Student: What is the target, and where does the binder sit on it?

Tutor: It is an antibiotic biosynthesis monooxygenase family protein from Gammaproteobacteria. The binder, an antibody Fv, covers a helical surface, neighbouring strands and a glycine-rich loop.

Student: The target sequence is: MCILEMVTFTVKMGVTEEHLQALSQDFEKALKREVPGFIRRSLVKSIANNLWIELIWWDSMKSASLALEVVTKTREFDMYCSALLDGGGNDISYFQAISTV

The starting antibody is: VH: DVQLQESGPSLVKPSQTLSLTCSVTGDSVTHGFWSWIRKFPGNRLEYMGYVDPFGRAGYNPSLKSRISITRDTSKNQYYLDLNSVTTEDTATYYCANLHRAYWGQGTLVTVSA VL: DIVLTQSPATLSVTPGNSVSLSCRASQSIDDLLHWYQQKSHESPRLLIKFATELESGIPSRFSGSGSGTDFTLSINSVETEDFGMYFCQQNFQRRFTFGGGTKLEIK

Co-folded model of the target and the binder:
Amino acid sequence: MCILEMVTFTVKMGVTEEHLQALSQDFEKALKREVPGFIRRSLVKSIANNLWIELIWWDSMKSASLALEVVTKTREFDMYCSALLDGGGNDISYFQAISTV
Amino acid sequence: DVQLQESGPSLVKPSQTLSLTCSVTGDSVTHGFWSWIRKFPGNRLEYMGYVDPFGRAGYNPSLKSRISITRDTSKNQYYLDLNSVTTEDTATYYCANLHRAYWGQGTLVTVSA
Amino acid sequence: DIVLTQSPATLSVTPGNSVSLSCRASQSIDDLLHWYQQKSHESPRLLIKFATELESGIPSRFSGSGSGTDFTLSINSVETEDFGMYFCQQNFQRRFTFGGGTKLEIK
Repeated sequence: MCILEMVTFTVKMGVTEEHLQALSQDFEKALKREVPGFIRRSLVKSIANNLWIELIWWDSMKSASLALEVVTKTREFDMYCSALLDGGGNDISYFQAISTV
Repeated sequence: DVQLQESGPSLVKPSQTLSLTCSVTGDSVTHGFWSWIRKFPGNRLEYMGYVDPFGRAGYNPSLKSRISITRDTSKNQYYLDLNSVTTEDTATYYCANLHRAYWGQGTLVTVSA
Repeated sequence: DIVLTQSPATLSVTPGNSVSLSCRASQSIDDLLHWYQQKSHESPRLLIKFATELESGIPSRFSGSGSGTDFTLSINSVETEDFGMYFCQQNFQRRFTFGGGTKLEIK
């Protein structure tokens, strides 16, 4: 079964939902291009507060562990992180998919 | 051609702060995880901590109260500060990127009164 | 907190014989276990990555096996240049730790 990476962050003042979505989509293109083992991702926003989550599915922990070493060389990663408060990426958690619907 | 070079004092007195610099050429300190590791007399390795692509540090819990790892992207350097050293902190200190198998040559730091 | 326990602490061997070094993790780390050699006055040298993958330039007499919690480094026909310290290292979920090491010495 695949691995879910959950990255929790907040965005800088003035960053619109539309702009963040565009940056996140460019980041996805970089993941597809550069990172073996990437399956899919979702960007979600908290209903209750100003909290955002990147949900990224990997085929293995090996792929997840190598991803940051590869993707940090891309302009898309730099641009995405520049919109995040404190550079983003502070709360990263990993889950094994036990069952899916 | 990636090179890592440690620099800093070779002798530090007890209770002082040990401060080291790692200079990186051929790659950016914003790419991946950049670490400090030390080797004690008796050949035991200890992972000390890292700075990540976001500029955040993660530390060995045994050192957390007195260690700081930071970076300066404009100089392409990252740093180790270890506070309140004792003679037990005498070791060879390495900067490294473990995923890419990059290691500095190591620098011996002796803590002695 | 992921603890890597290496055994034995010291292994004495006659050159030409084969040996196995053990590394046991306190929790599953999948295959995110790497093996290093360190000789006196040198920086550590990566031998095996991801439990089983031989690093470029490393002699084929070195091999790794295991996954989850139990890992083994094997050296077939130990050569005099192989004596020194051997460390396992893991980076599961960005938690980097080293094992305590095994000293490989001439018998």

Tutor: Numbering runs sequentially along each chain, not by an antibody scheme. Every structure and outcome here comes from prediction rather than measurement.

Student: Relative to the start, is the mutant with heavy-chain R56L and light-chain L32Y a tighter or a looser binder?

Tutor: Far looser, by prediction. Heavy-chain R56 hydrogen-bonds to the target's N90 and D86 backbone, while light-chain L32 rests against target M61 and K62. A leucine side chain cannot make those bonds, and tyrosine may crowd its neighbours. But the mutant cannot be placed reliably, so either could be responsible. The start remains the working design.

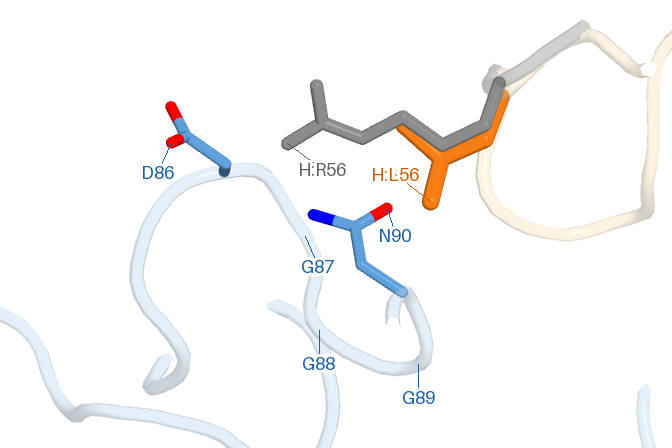
Heavy-chain R56L is overlaid on the earlier pose near target D86 to N90, with the old side chain gray, the new one orange and target residues blue. Throughout, dashed lines are the polar contacts of just the one model drawn; the text goes by what most predictions agree on, which may be fewer bonds.

Student: Does binding get worse or better with heavy-chain F54S and light-chain L32F?

Tutor: Much worse, the prediction says, so neither is kept. Heavy-chain F54 lies against target F77, C81 and the glycines G87 to G89. Small, polar serine would plausibly give up that packing, although there is no dependable mutant structure and L32F may contribute.

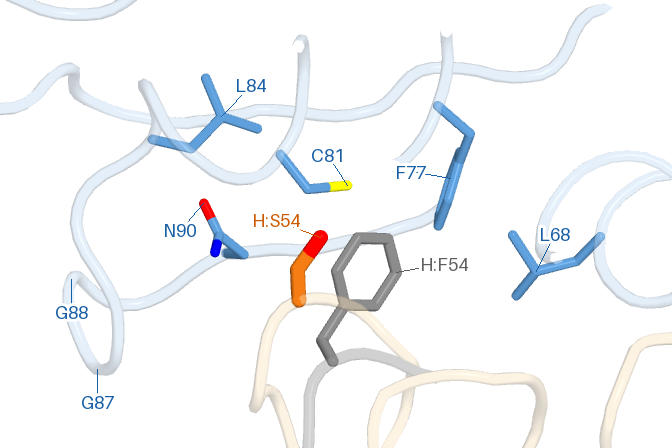
Heavy-chain F54S is shown with target F77, C81, L84, G87 and G88.

Student: Is heavy-chain D52H a gain-of-affinity substitution?

Tutor: Yes, predicted affinity improves. The aspartate, in CDR-H2, has no lasting contact with the target, whereas histidine packs against target I92. A largely neutral ring probably suits that hydrophobic strand residue better than a carboxylate does. Heavy-chain F54 also reaches target V7, and heavy-chain framework residue R71 gains a salt bridge to target D86. D52H enters the working design.

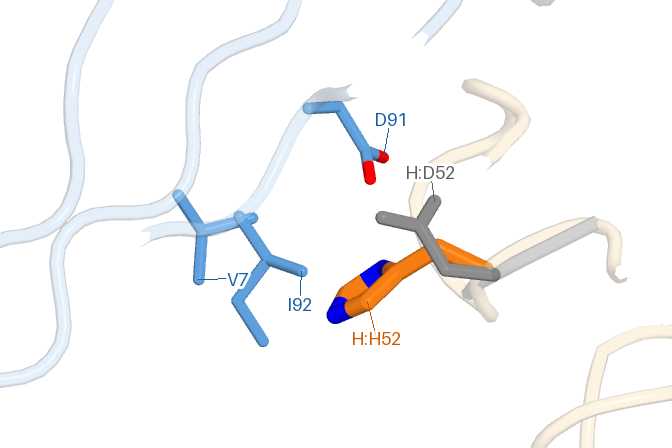
Heavy-chain D52H is shown near target V7, D91 and I92, with the earlier binder overlaid on the mutant's pose.

Student: What is your verdict on heavy-chain Y59R with light-chain F50I: a help, a hindrance, or neither?

Tutor: A predicted hindrance, and both are dropped. Heavy-chain position 59 only grazes the target loop with either residue. Light-chain F50 covers target K62 and L66, but isoleucine reaches only L66, and light-chain E53 loses its salt bridge to K62. The ring may support the lysine's long side chain, though the pair leaves the cause uncertain.

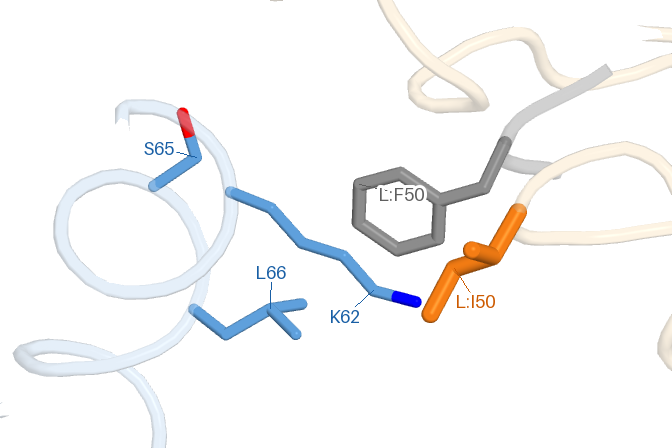
Light-chain F50I is shown with target K62, S65 and L66.

Student: Is heavy-chain F33L with light-chain N91S and F92W an upgrade?

Tutor: Yes, a modelled upgrade, and all three carry forward. Heavy-chain L33 keeps phenylalanine's contact with target L68, light-chain W92 stays against target M61, and light-chain S91 gives up a marginal touch on target S65. Elsewhere, heavy-chain Y50 meets target I92 and light-chain R94 meets target L68, while heavy-chain H99 loses its hydrogen bond to target E69. The resized side chains may let the surfaces settle together, but none can be credited alone.

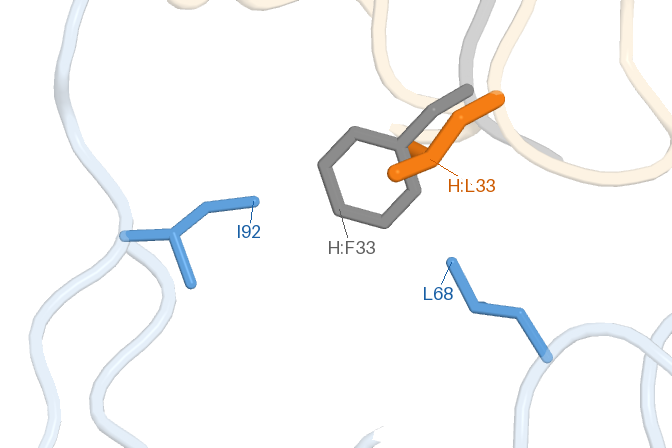
Heavy-chain F33L is shown with target L68 and I92.

Student: What would you expect from heavy-chain P53V and A57T with light-chain R94Y?

Tutor: Expect far weaker binding, so the working design stands. Heavy-chain P53 sits against target L68 and F77, and heavy-chain A57 pairs its backbone with those of target G88 and N90. Light-chain R94 forms a salt bridge with target E5 and hydrogen-bonds to the target's Y94 and A64 backbone. Tyrosine removes that charge, and the branched replacements could distort CDR-H2. With no trustworthy pose for the mutant, these remain guesses.

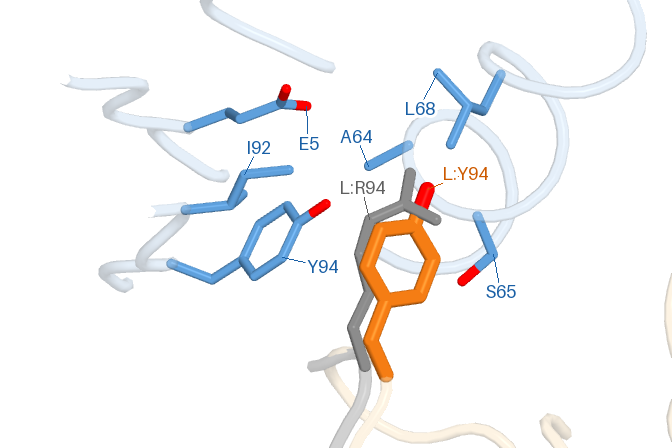
Light-chain R94Y is shown with target E5, A64, L68 and Y94.

Student: Do heavy-chain R56N and light-chain D31E make a tighter or a looser binder?

Tutor: Tighter, as computed, and both are kept. By now heavy-chain R56 lies along target G87 and G88 and forms a salt bridge with target D91. Asparagine instead hydrogen-bonds to the target backbone at T8, G89 and N90. Its short amide seems suited to a loop where glycines leave the backbone accessible. Light-chain position 31 trades a salt bridge with target K62 for packing against it, and its share of the gain is unknown.

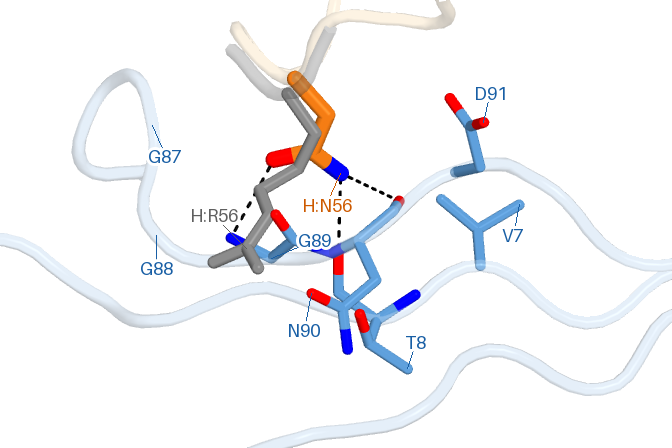
Heavy-chain R56N is shown with target T8 and G87 to D91.

Student: Is binding better or worse with heavy-chain P53L and G55L?

Tutor: Far worse in the prediction, and neither stays. Heavy-chain G55 makes a backbone hydrogen bond with target G87. Leucine there packs against target L68 and I92 instead, and the antibody shifts. Heavy-chain L53 keeps target F77, but both it and heavy-chain L33 lose target L68. Proline's rigidity and glycine's freedom probably shape this turn in a way that extra hydrophobic bulk cannot replace.

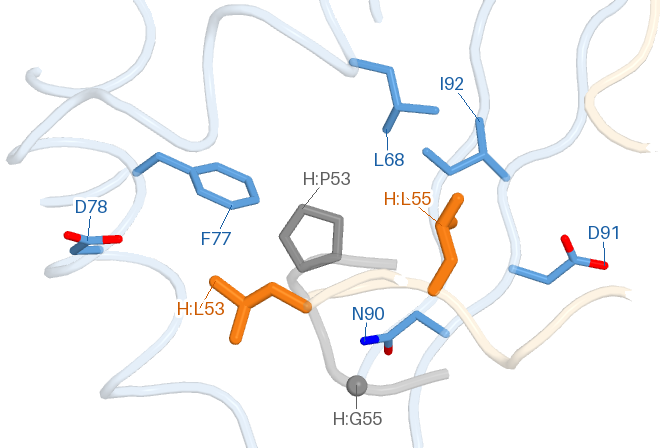
Heavy-chain P53L and G55L are shown near target L68, F77 and I92, with the earlier binder overlaid on the mutant's pose.

Student: Is heavy-chain N56K a gain-of-affinity substitution?

Tutor: No, it sharply reduces predicted affinity. Lysine lies against target D91 and makes none of asparagine's bonds to the target backbone at T8, G89 and N90. Since this substitution comes alone, it suggests that those bonds matter more than a positive charge near the aspartate. Asparagine stays.

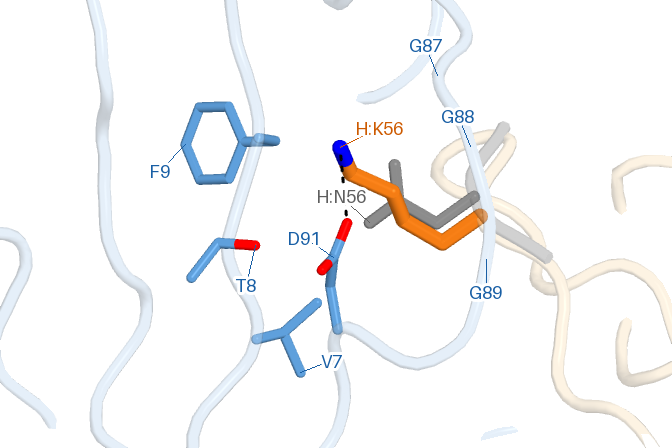
Heavy-chain N56K is shown with target T8, G89 and D91.

Student: Are heavy-chain H99N and light-chain R94Q a help, a hindrance, or neither?

Tutor: Neither, really, as modelled, so they are not adopted. Heavy-chain N99 touches target E69 as histidine does. Light-chain Q94 stays against target Y94 but loses arginine's hydrogen bonds and its contact with target L68. Those interactions appear dispensable, or are offset, perhaps by a new hydrogen bond from heavy-chain R100 to target T72.

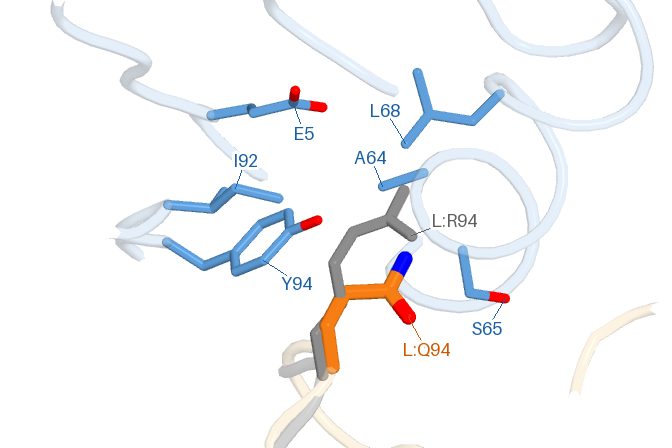
Light-chain R94Q is shown with target A64, L68 and Y94.

Student: Is the combination of heavy-chain H52S, N56R and H99F an upgrade?

Tutor: No, a large predicted downgrade, and it is discarded. Heavy-chain S52 loses the packing on target I92. Heavy-chain R56 spreads along the loop, keeping a bond to the target's G89 backbone but not to T8 or N90. Heavy-chain F99 adds contact with target S65, yet heavy-chain F54 loses target F9 and Y80. The earlier mutants point toward CDR-H2 as the cause, without proving it.

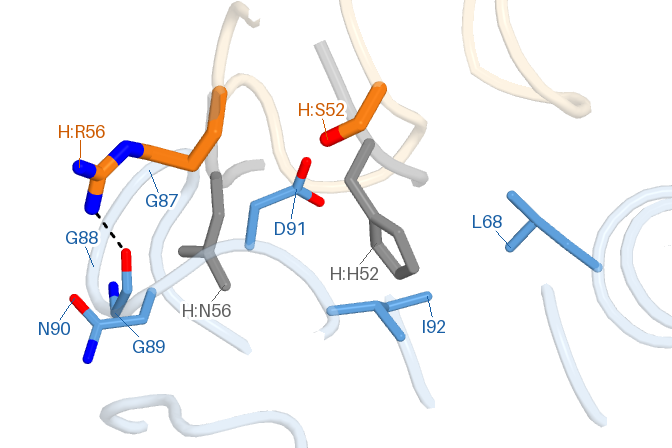
Heavy-chain H52S and N56R are shown with target L68 and G87 to I92.

Student: What would you expect from heavy-chain P53V and N56T with light-chain R95W?

Tutor: Expect much weaker binding, with nothing carried forward. Heavy-chain V53 retains target L68 and F77 and adds T72, while light-chain position 95 makes no stable target contact either way. Heavy-chain T56 touches target G89 and N90 without asparagine's hydrogen bonds, and heavy-chain G55 loses its backbone bond to target G87. Again, packing seems a poor replacement for those bonds, though the substitutions cannot be separated.

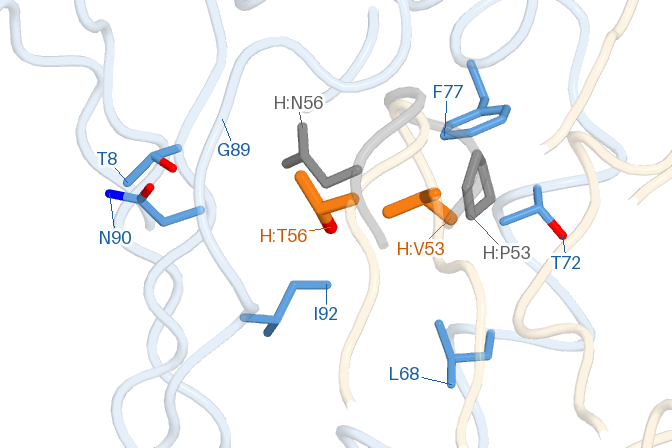
Heavy-chain P53V and N56T are shown with target L68, T72, F77, G89 and N90.

Student: Is the light-chain E53G mutant tighter or looser than the working design?

Tutor: Neither; predicted affinity is about the same, and glutamate stays. Glycine removes a salt bridge from CDR-L2 to target K62, but light-chain E31 forms one with that lysine, which probably compensates.

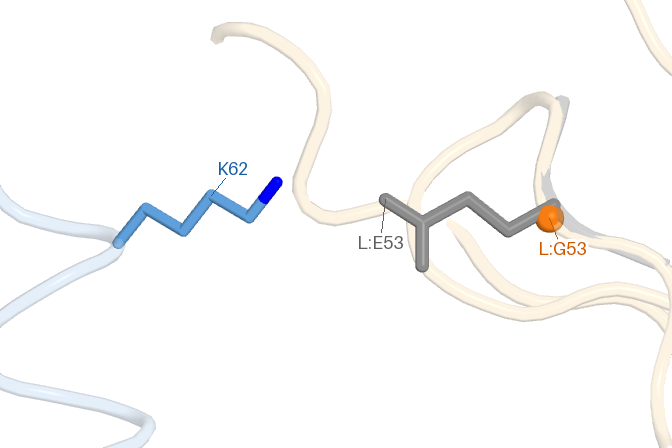
Light-chain E53G is shown with target K62.

Student: Does binding get worse or better with light-chain F50Y?

Tutor: Most likely neither, going by the prediction, so phenylalanine remains. Both rings lie against target K62 and L66, and the added hydroxyl brings no evident benefit. Unlike the earlier isoleucine, tyrosine preserves the lysine contact.

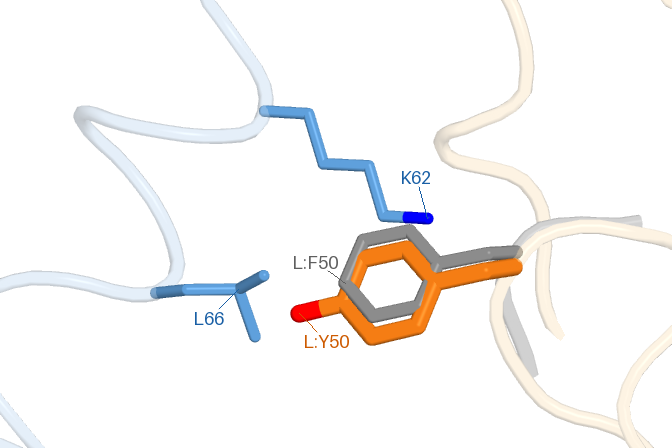
Light-chain F50Y is shown with target K62 and L66.

Student: Does heavy-chain H99T gain affinity?

Tutor: No, computed affinity is essentially unchanged, and histidine is retained. Threonine keeps this CDR-H3 position against target E69, as asparagine does, so the contact apparently needs no ring.

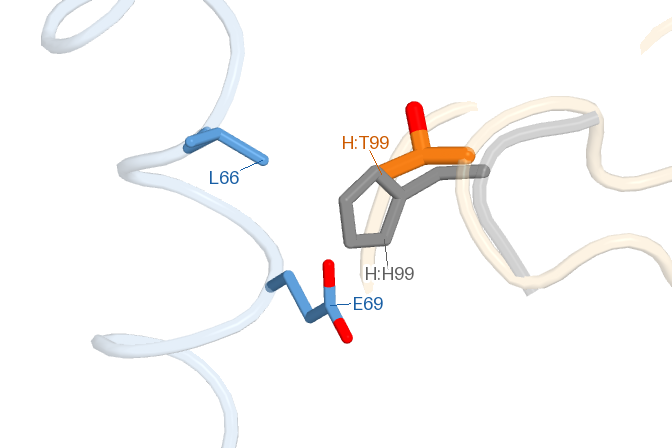
Heavy-chain H99T is shown with target L66 and E69.

Student: Which design comes out best overall?

Tutor: The one carrying heavy-chain F33L, D52H and R56N with light-chain D31E, N91S and F92W. It is predicted to bind far better than the start, with a confidently modelled interface. Its sequence is: VH: DVQLQESGPSLVKPSQTLSLTCSVTGDSVTHGLWSWIRKFPGNRLEYMGYVHPFGNAGYNPSLKSRISITRDTSKNQYYLDLNSVTTEDTATYYCANLHRAYWGQGTLVTVSA VL: DIVLTQSPATLSVTPGNSVSLSCRASQSIDELLHWYQQKSHESPRLLIKFATELESGIPSRFSGSGSGTDFTLSINSVETEDFGMYFCQQSWQRRFTFGGGTKLEIK

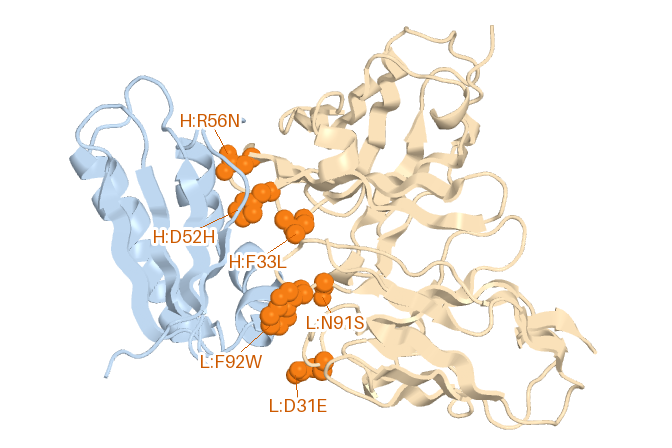
The whole final complex is shown with the target pale blue, the binder pale orange and side chains that differ from the start as orange spheres.

Student: So what does this target want from a binder?

Tutor: The predictions favor an interface built around CDR-H2. Heavy-chain H52 puts a ring against target I92, and heavy-chain F54 fills a hydrophobic pocket lined by target V7, F9, F77, Y80, C81 and L84. Heavy-chain P53 and G55 appear to shape the turn, while heavy-chain N56 offers a short amide to the target backbone.

Around that core, they favor hydrophobic side chains at heavy-chain 33 for target L68 and light-chain 92 for target M61, plus an aromatic ring at light-chain 50 and a nearby carboxylate for target K62. Heavy-chain 99 tolerates smaller polar residues, and light-chain 53 and 94 show some latitude.

They argue against replacing heavy-chain N56, most clearly with lysine. Shrinking heavy-chain 52 or 54, adding bulk to the turn and putting aromatics at light-chain 32 also look risky, though that evidence comes from combined substitutions. Extra packing is not favored when it costs hydrogen bonds to the target's glycine-rich loop.